Student: A phenylalanine stands out in this site on the MaoC-like domain-containing protein, on a strand beside a helix. The target sequence is: MPIPDDFEQESLYAPSQWYVHDVLEIDRDGDRVVALIDTNRIGELVEAQRPWPGHEPHLPGAVAIQVTGTLGNLHALYVLGLKASEGWVGYGTHVRDARFRKMGRIGPPIHATLTATRKRQMQGVWFVNYRFVFEQDGEPVYESEQTAAWRRHPGAAS

The starting minibinder is: SALPGYRIDIRFHEPAEQPAQVAAFAIVVELWTGEAADSARNLTIRRDGGDLHLDFTLEDGIRVEVDVERES

Structure prediction before any mutation:
Amino acid sequence: MPIPDDFEQESLYAPSQWYVHDVLEIDRDGDRVVALIDTNRIGELVEAQRPWPGHEPHLPGAVAIQVTGTLGNLHALYVLGLKASEGWVGYGTHVRDARFRKMGRIGPPIHATLTATRKRQMQGVWFVNYRFVFEQDGEPVYESEQTAAWRRHPGAAS
Amino acid sequence: SALPGYRIDIRFHEPAEQPAQVAAFAIVVELWTGEAADSARNLTIRRDGGDLHLDFTLEDGIRVEVDVERES
């Protein structure tokens, strides 16, 4: 499935910062988002990798972290209904237990999964706990638990 | 990446937007590989056996604490 058209309108960052090239699943009841990273479409962060011995083309760690943000934004918009046009912004508070299980390779796609394991709204702020698992060829390459706060900023056009 | 077999915990002292989260992670990777981390201000590095504790401030003023530990 292509990325939904209104995500470009409501995402916190431009498409060049998503590093997600397809959305495979949005499960509102399960708080689950599955997206695809086309490792051949990452662009400059891979193209700039110098071909020294032991430095094979690979998924940059920075891209993995950026994708957790894109997945969080997809969940916020399509599961929680939080729109940037209404002033909603997400902030990270913790990255816990982040592990790079294997080096992500360029070529095969990566399936990046977010599950919101806890979500609660207090005083107008959404607090969300996430579990991230990125897999390539059926093997995990990145895992983490992360927490975020989503706050609405007054003065957004409404 | 240079960190297989380790787990990383990052605590932001203030809520951090996505670029700050990416910057913090980039600093951890640079320091782990022995490179200079020019964007880390007020950097404290403490080693405890094979584990690493970092305390630094991002260019936007957010203080960050990081633990890098061998997987259990």

How do they meet?

Tutor: A binder strand pairs with the target strand running from G92 to A98, while a binder helix lies against target G61 to G69 and reaches that phenylalanine, F100. All structures and binding outcomes here are computational predictions, not measurements.

Student: The first candidate makes I10V, F12I and Q18K in the binder. What do the original residues touch on the target?

Tutor: I10 and F12 pair with and rest against V95 and T93, respectively. Q18 contacts Y13 and G69 and hydrogen-bonds to Q66. The candidate is expected to be a much weaker binder. No reliable bound arrangement emerges, and the three edits cannot be separated.

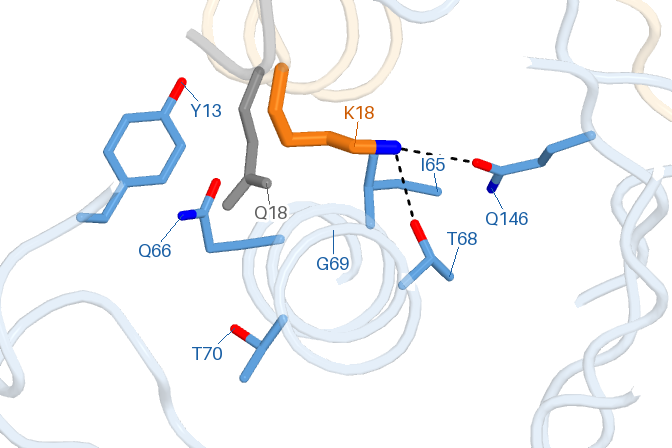
Q18K near target Y13, Q66 and G69, with the old side chain gray, the new one orange and target residues blue. Throughout, dashed lines are the polar contacts of just the one model drawn; only those that persist from model to model count as bonds in the text.

Student: What about I8M with F12Y?

Tutor: Binder I8 makes backbone hydrogen bonds to target D97 and A98, and F12 to T93. The pair is predicted to diminish binding. M8 adds contact with A98, and Y12 with G92 and V95, but binder V22 loses I65 and Q66. Bulkier strand residues may displace the helix.

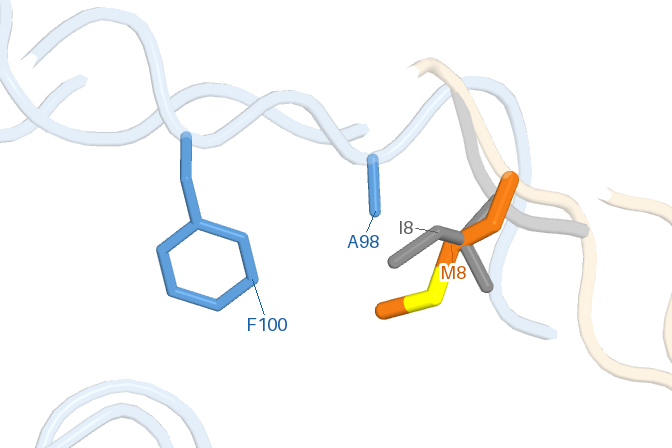
I8M beside target A98 and F100.

Student: And R11L with E14K?

Tutor: R11 rests on target H94, and E14 grazes G92. The calculation has no real preference. Leucine and lysine keep those contacts, suggesting neither original charge is essential.

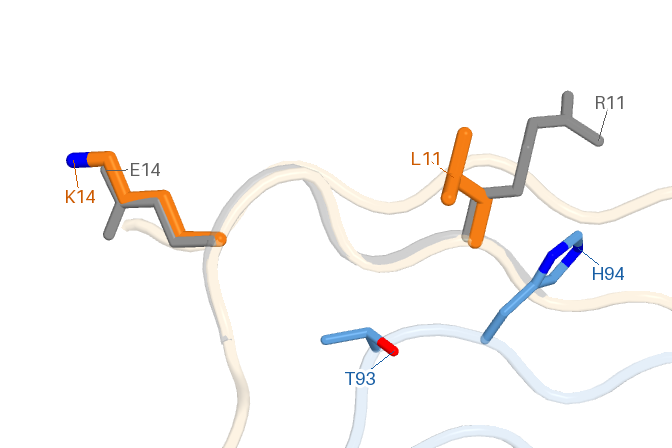
R11L and E14K near target T93 and H94.

Student: Suppose binder E71 is shortened, with E71D?

Tutor: E71 forms salt bridges with target R99 and R101. Predicted binding is about unchanged. The shorter aspartate keeps only the R99 bridge, so the second seems dispensable.

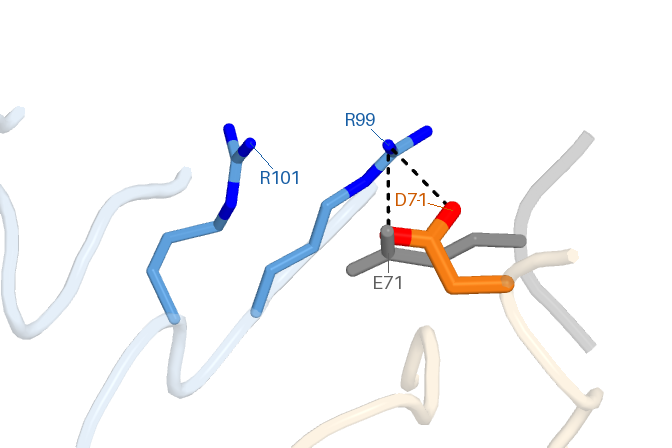
E71D beside target R99 and R101.

Student: How does F25L fare?

Tutor: F25, on the binder helix, nestles against target G61, I65 and F100. This edit is strongly disfavored by the calculation, leaving no dependable docked structure. Leucine is also hydrophobic, so the ring's size and flat face probably matter.

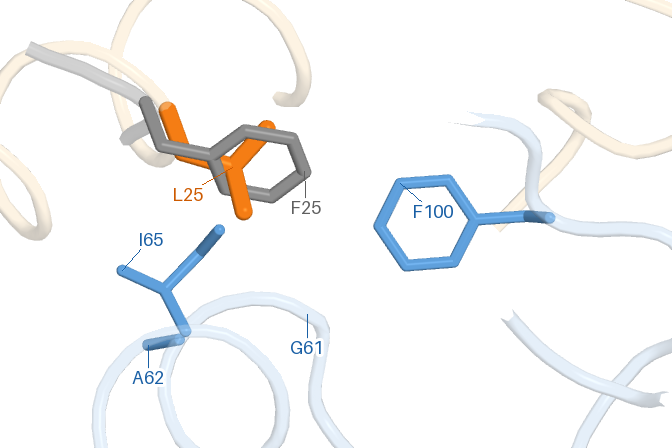
F25L among target G61, A62, I65 and F100.

Student: What if I8Y accompanies F25K?

Tutor: I8 pairs with target D97 and A98, and F25 covers the patch by F100. The candidate is far inferior by the score. Its placement is uncertain; lysine's charge plausibly suits that nonpolar patch poorly, though Y8 may contribute.

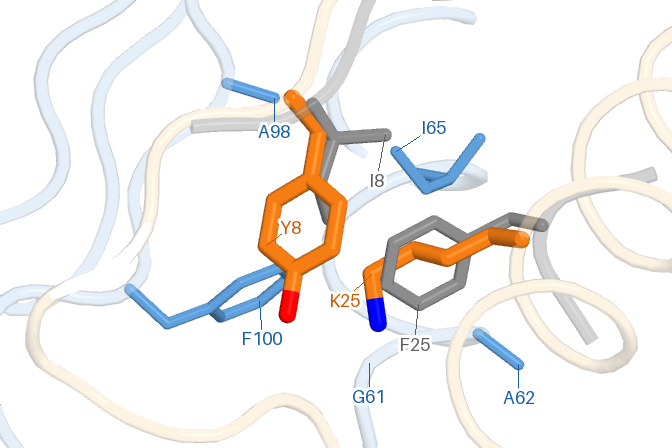
I8Y and F25K near target I65, A98 and F100.

Student: And I8W alone?

Tutor: I8 holds target D97 and A98 through its backbone. The result is level with the baseline by the score. Tryptophan preserves the pairing and adds contact with A98, so there appears to be room for bulk, without reward.

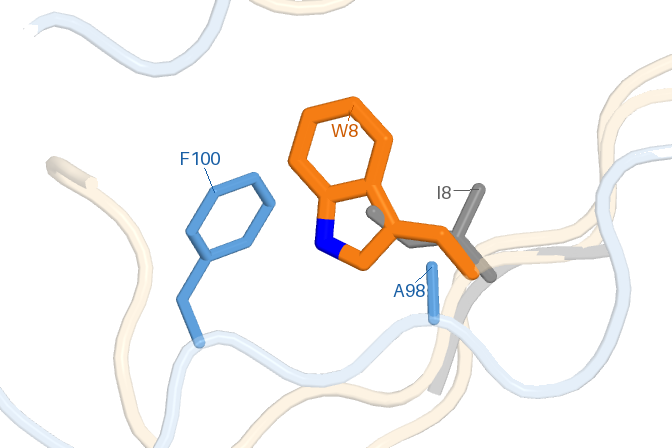
I8W beside target A98 and F100.

Student: What comes of P4R and E17S?

Tutor: P4 only brushes target F100 and R101, while E17 leans on Y91. Together the edits are predicted to boost binding, making this the baseline. R4 lies along R101 and hydrogen-bonds to its backbone, binder L3 reaches F100, and S17 largely lets go of Y91. The added loop contacts may explain the gain, though neither edit is tested alone.

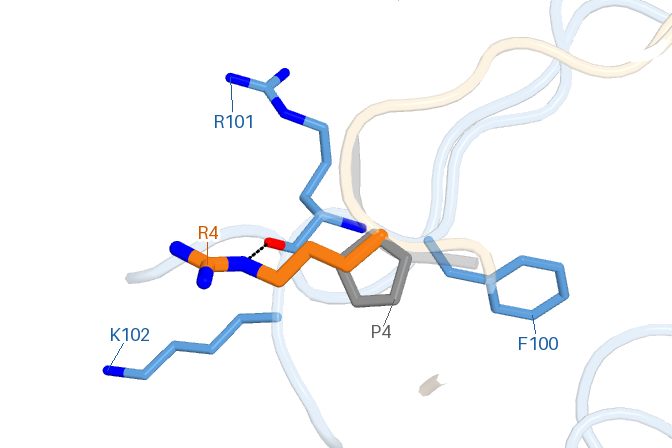
P4R near target F100, R101 and K102.

Student: From there, what do S1L, I8V and I10F do?

Tutor: S1 skims target F100 and M103, I8 now touches F100 as well, and I10 sits on V95. This candidate is expected to be a far weaker binder. Strand pairing survives, but V8 misses F100, and binder Q18 trades its hydrogen bond with Q66 for one to the I65 backbone. Perhaps the larger F10 shifts the fit, but the cause is unresolved.

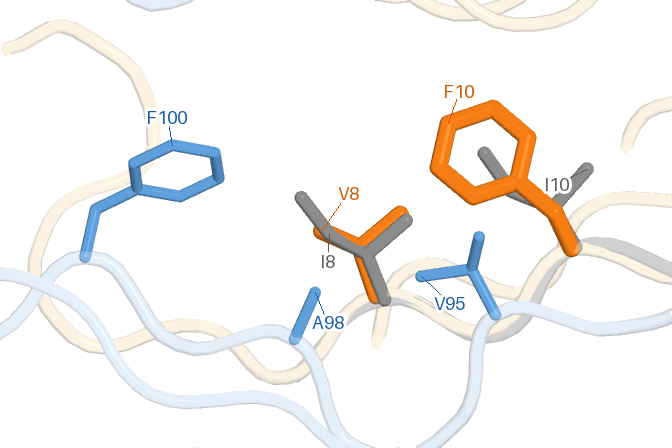
I8V and I10F near target V95, A98 and F100.

Student: How about F12H, Q18T and V22N?

Tutor: F12 lies on target T93, Q18 hydrogen-bonds to Q66, and V22 lightly touches I65 and Q66. The calculation heavily disfavors the trio and finds no convincing complex. Shortening Q18 while making two nonpolar positions polar may remove too much support.

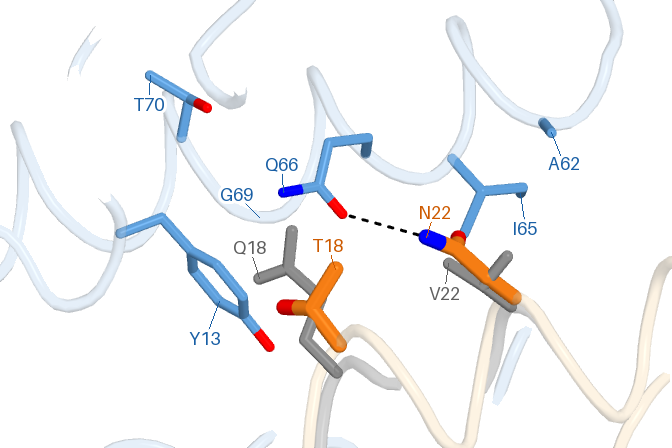
Q18T and V22N near target Y13, I65 and Q66.

Student: And S1N with I8A?

Tutor: S1 is at the fringe of target F100, and I8 rests against it. The pair is inferior by the score. N1 picks up F100 and binder R7 forms a salt bridge with D97, but A8 keeps only its backbone bonds. Alanine may be too small here.

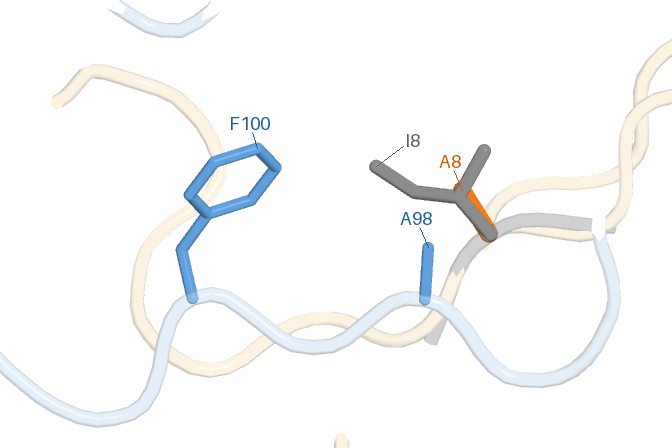
I8A beside target A98 and F100.

Student: What does P19R do?

Tutor: P19 sits against target Y13 early in the binder helix. The edit is favored by the calculation and joins the baseline. R19 hydrogen-bonds to Y13 through its backbone, although binder Q18 loses a bond to Q66. Proline lacks an amide hydrogen, so the gain may owe more to removing proline than to adding charge.

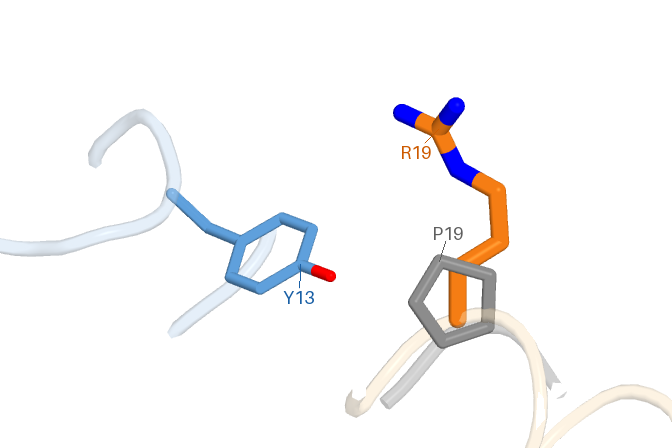
P19R beside target Y13.

Student: What happens with Q21L, F25Y and T33Q?

Tutor: Q21 hardly reaches target I65, G92, V95 and Q146. F25 covers G61, A62, I65 and F100, and T33 has no lasting contact. The candidate is expected to be a stronger binder, and all three edits carry forward. L21 settles on I65 and V95, Y25 keeps the ring's contacts, and binder Q18 hydrogen-bonds to T68. Leucine plausibly fills a hydrophobic gap between the target's helix and strand, though the credit cannot be divided.

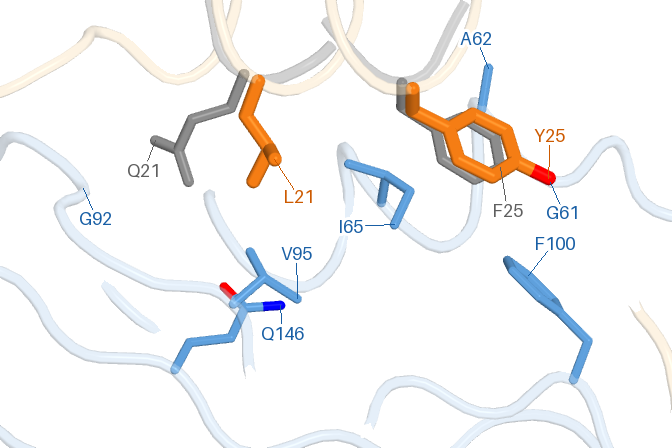
F25Y and Q21L near target I65, V95 and F100.

Student: Does the charge reversal E35R matter?

Tutor: E35 is in a binder loop off the interface. Predicted binding hardly moves, so the baseline stands. Arginine finds no steady partner either, which probably explains the indifference.

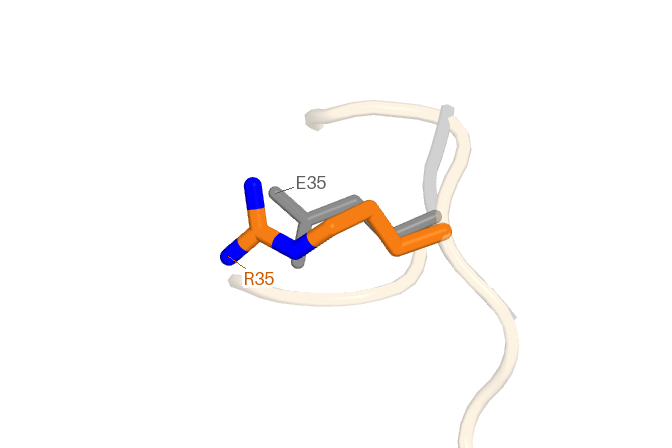
E35R, with no target residue close enough to draw.

Student: And A2P, Y6H, A24V and V29T together?

Tutor: Only Y6 touches the target, faintly, at A98 and R99. The set is superior by the score and becomes the baseline. The new side chains add no firm contacts, though binder I8 now meets A98. The contacts do little to explain this gain.

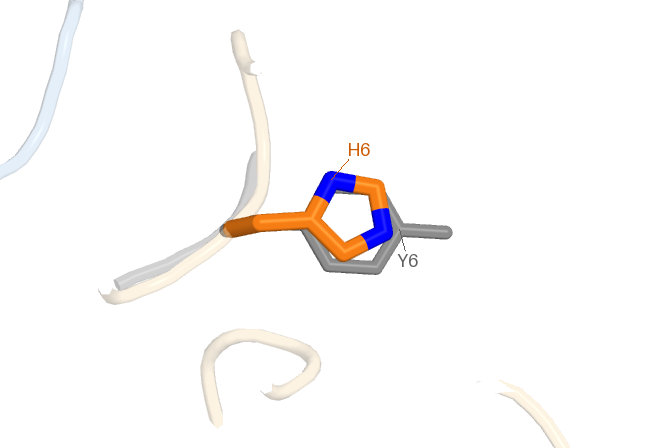
Y6H, with no target residue close enough to draw.

Student: What about R4K, R19D and Y25S?

Tutor: R4 lies along target R101, R19 engages Y13, and Y25 spans the patch by F100. These edits are predicted to diminish binding sharply. K4 and D19 keep their partners, but S25 merely grazes I65. Losing the ring is the likeliest cause, in keeping with F25L.

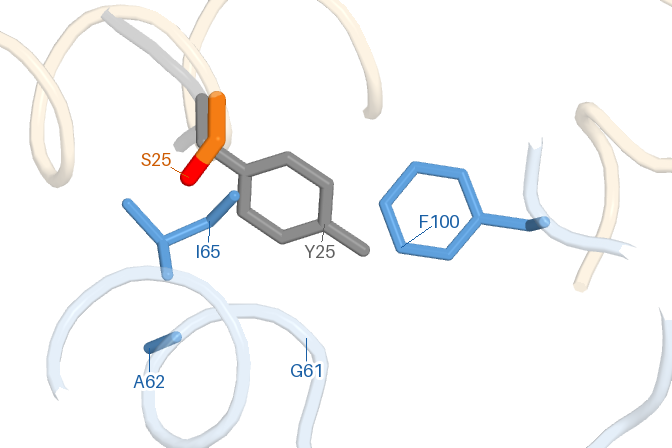
Y25S among target G61, A62, I65 and F100.

Student: Which design comes out best overall?

Tutor: The one carrying A2P, P4R, Y6H, E17S, P19R, Q21L, A24V, F25Y, V29T and T33Q. It is expected to be a much stronger binder than the start, with a confidently modelled interface. Its sequence is: SPLRGHRIDIRFHEPASQRALVAVYAIVTELWQGEAADSARNLTIRRDGGDLHLDFTLEDGIRVEVDVERES

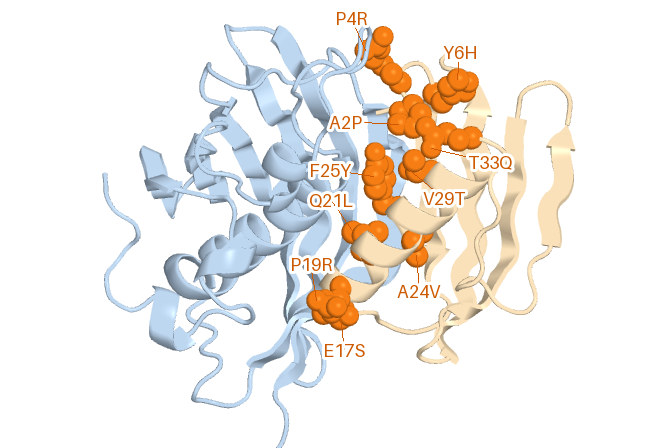
The final complex, with the target pale blue, the binder pale orange and side chains that differ from the start as orange spheres.

Student: So what does this target want from a binder?

Tutor: The predictions favor a strand pairing with target G92 to A98 through binder positions 8 to 12 and 16, with isoleucine at 8, where tryptophan is also tolerated. On the helix, they favor an aromatic ring at 25 against G61, I65 and F100, and a backbone free to bond with Y13 at 19. Leucine at 21, against I65 and V95, and arginine at 4, beside R101, also look useful, though each arrives with other edits.

Keeping I10, F12, Q18 and V22 is prudent, since every candidate altering them scores lower, always with several edits at once. Binder positions 11, 14 and 35 seem tolerant, and either acid serves at 71. Above all, the predictions argue against giving up the ring at 25 for a smaller or charged side chain.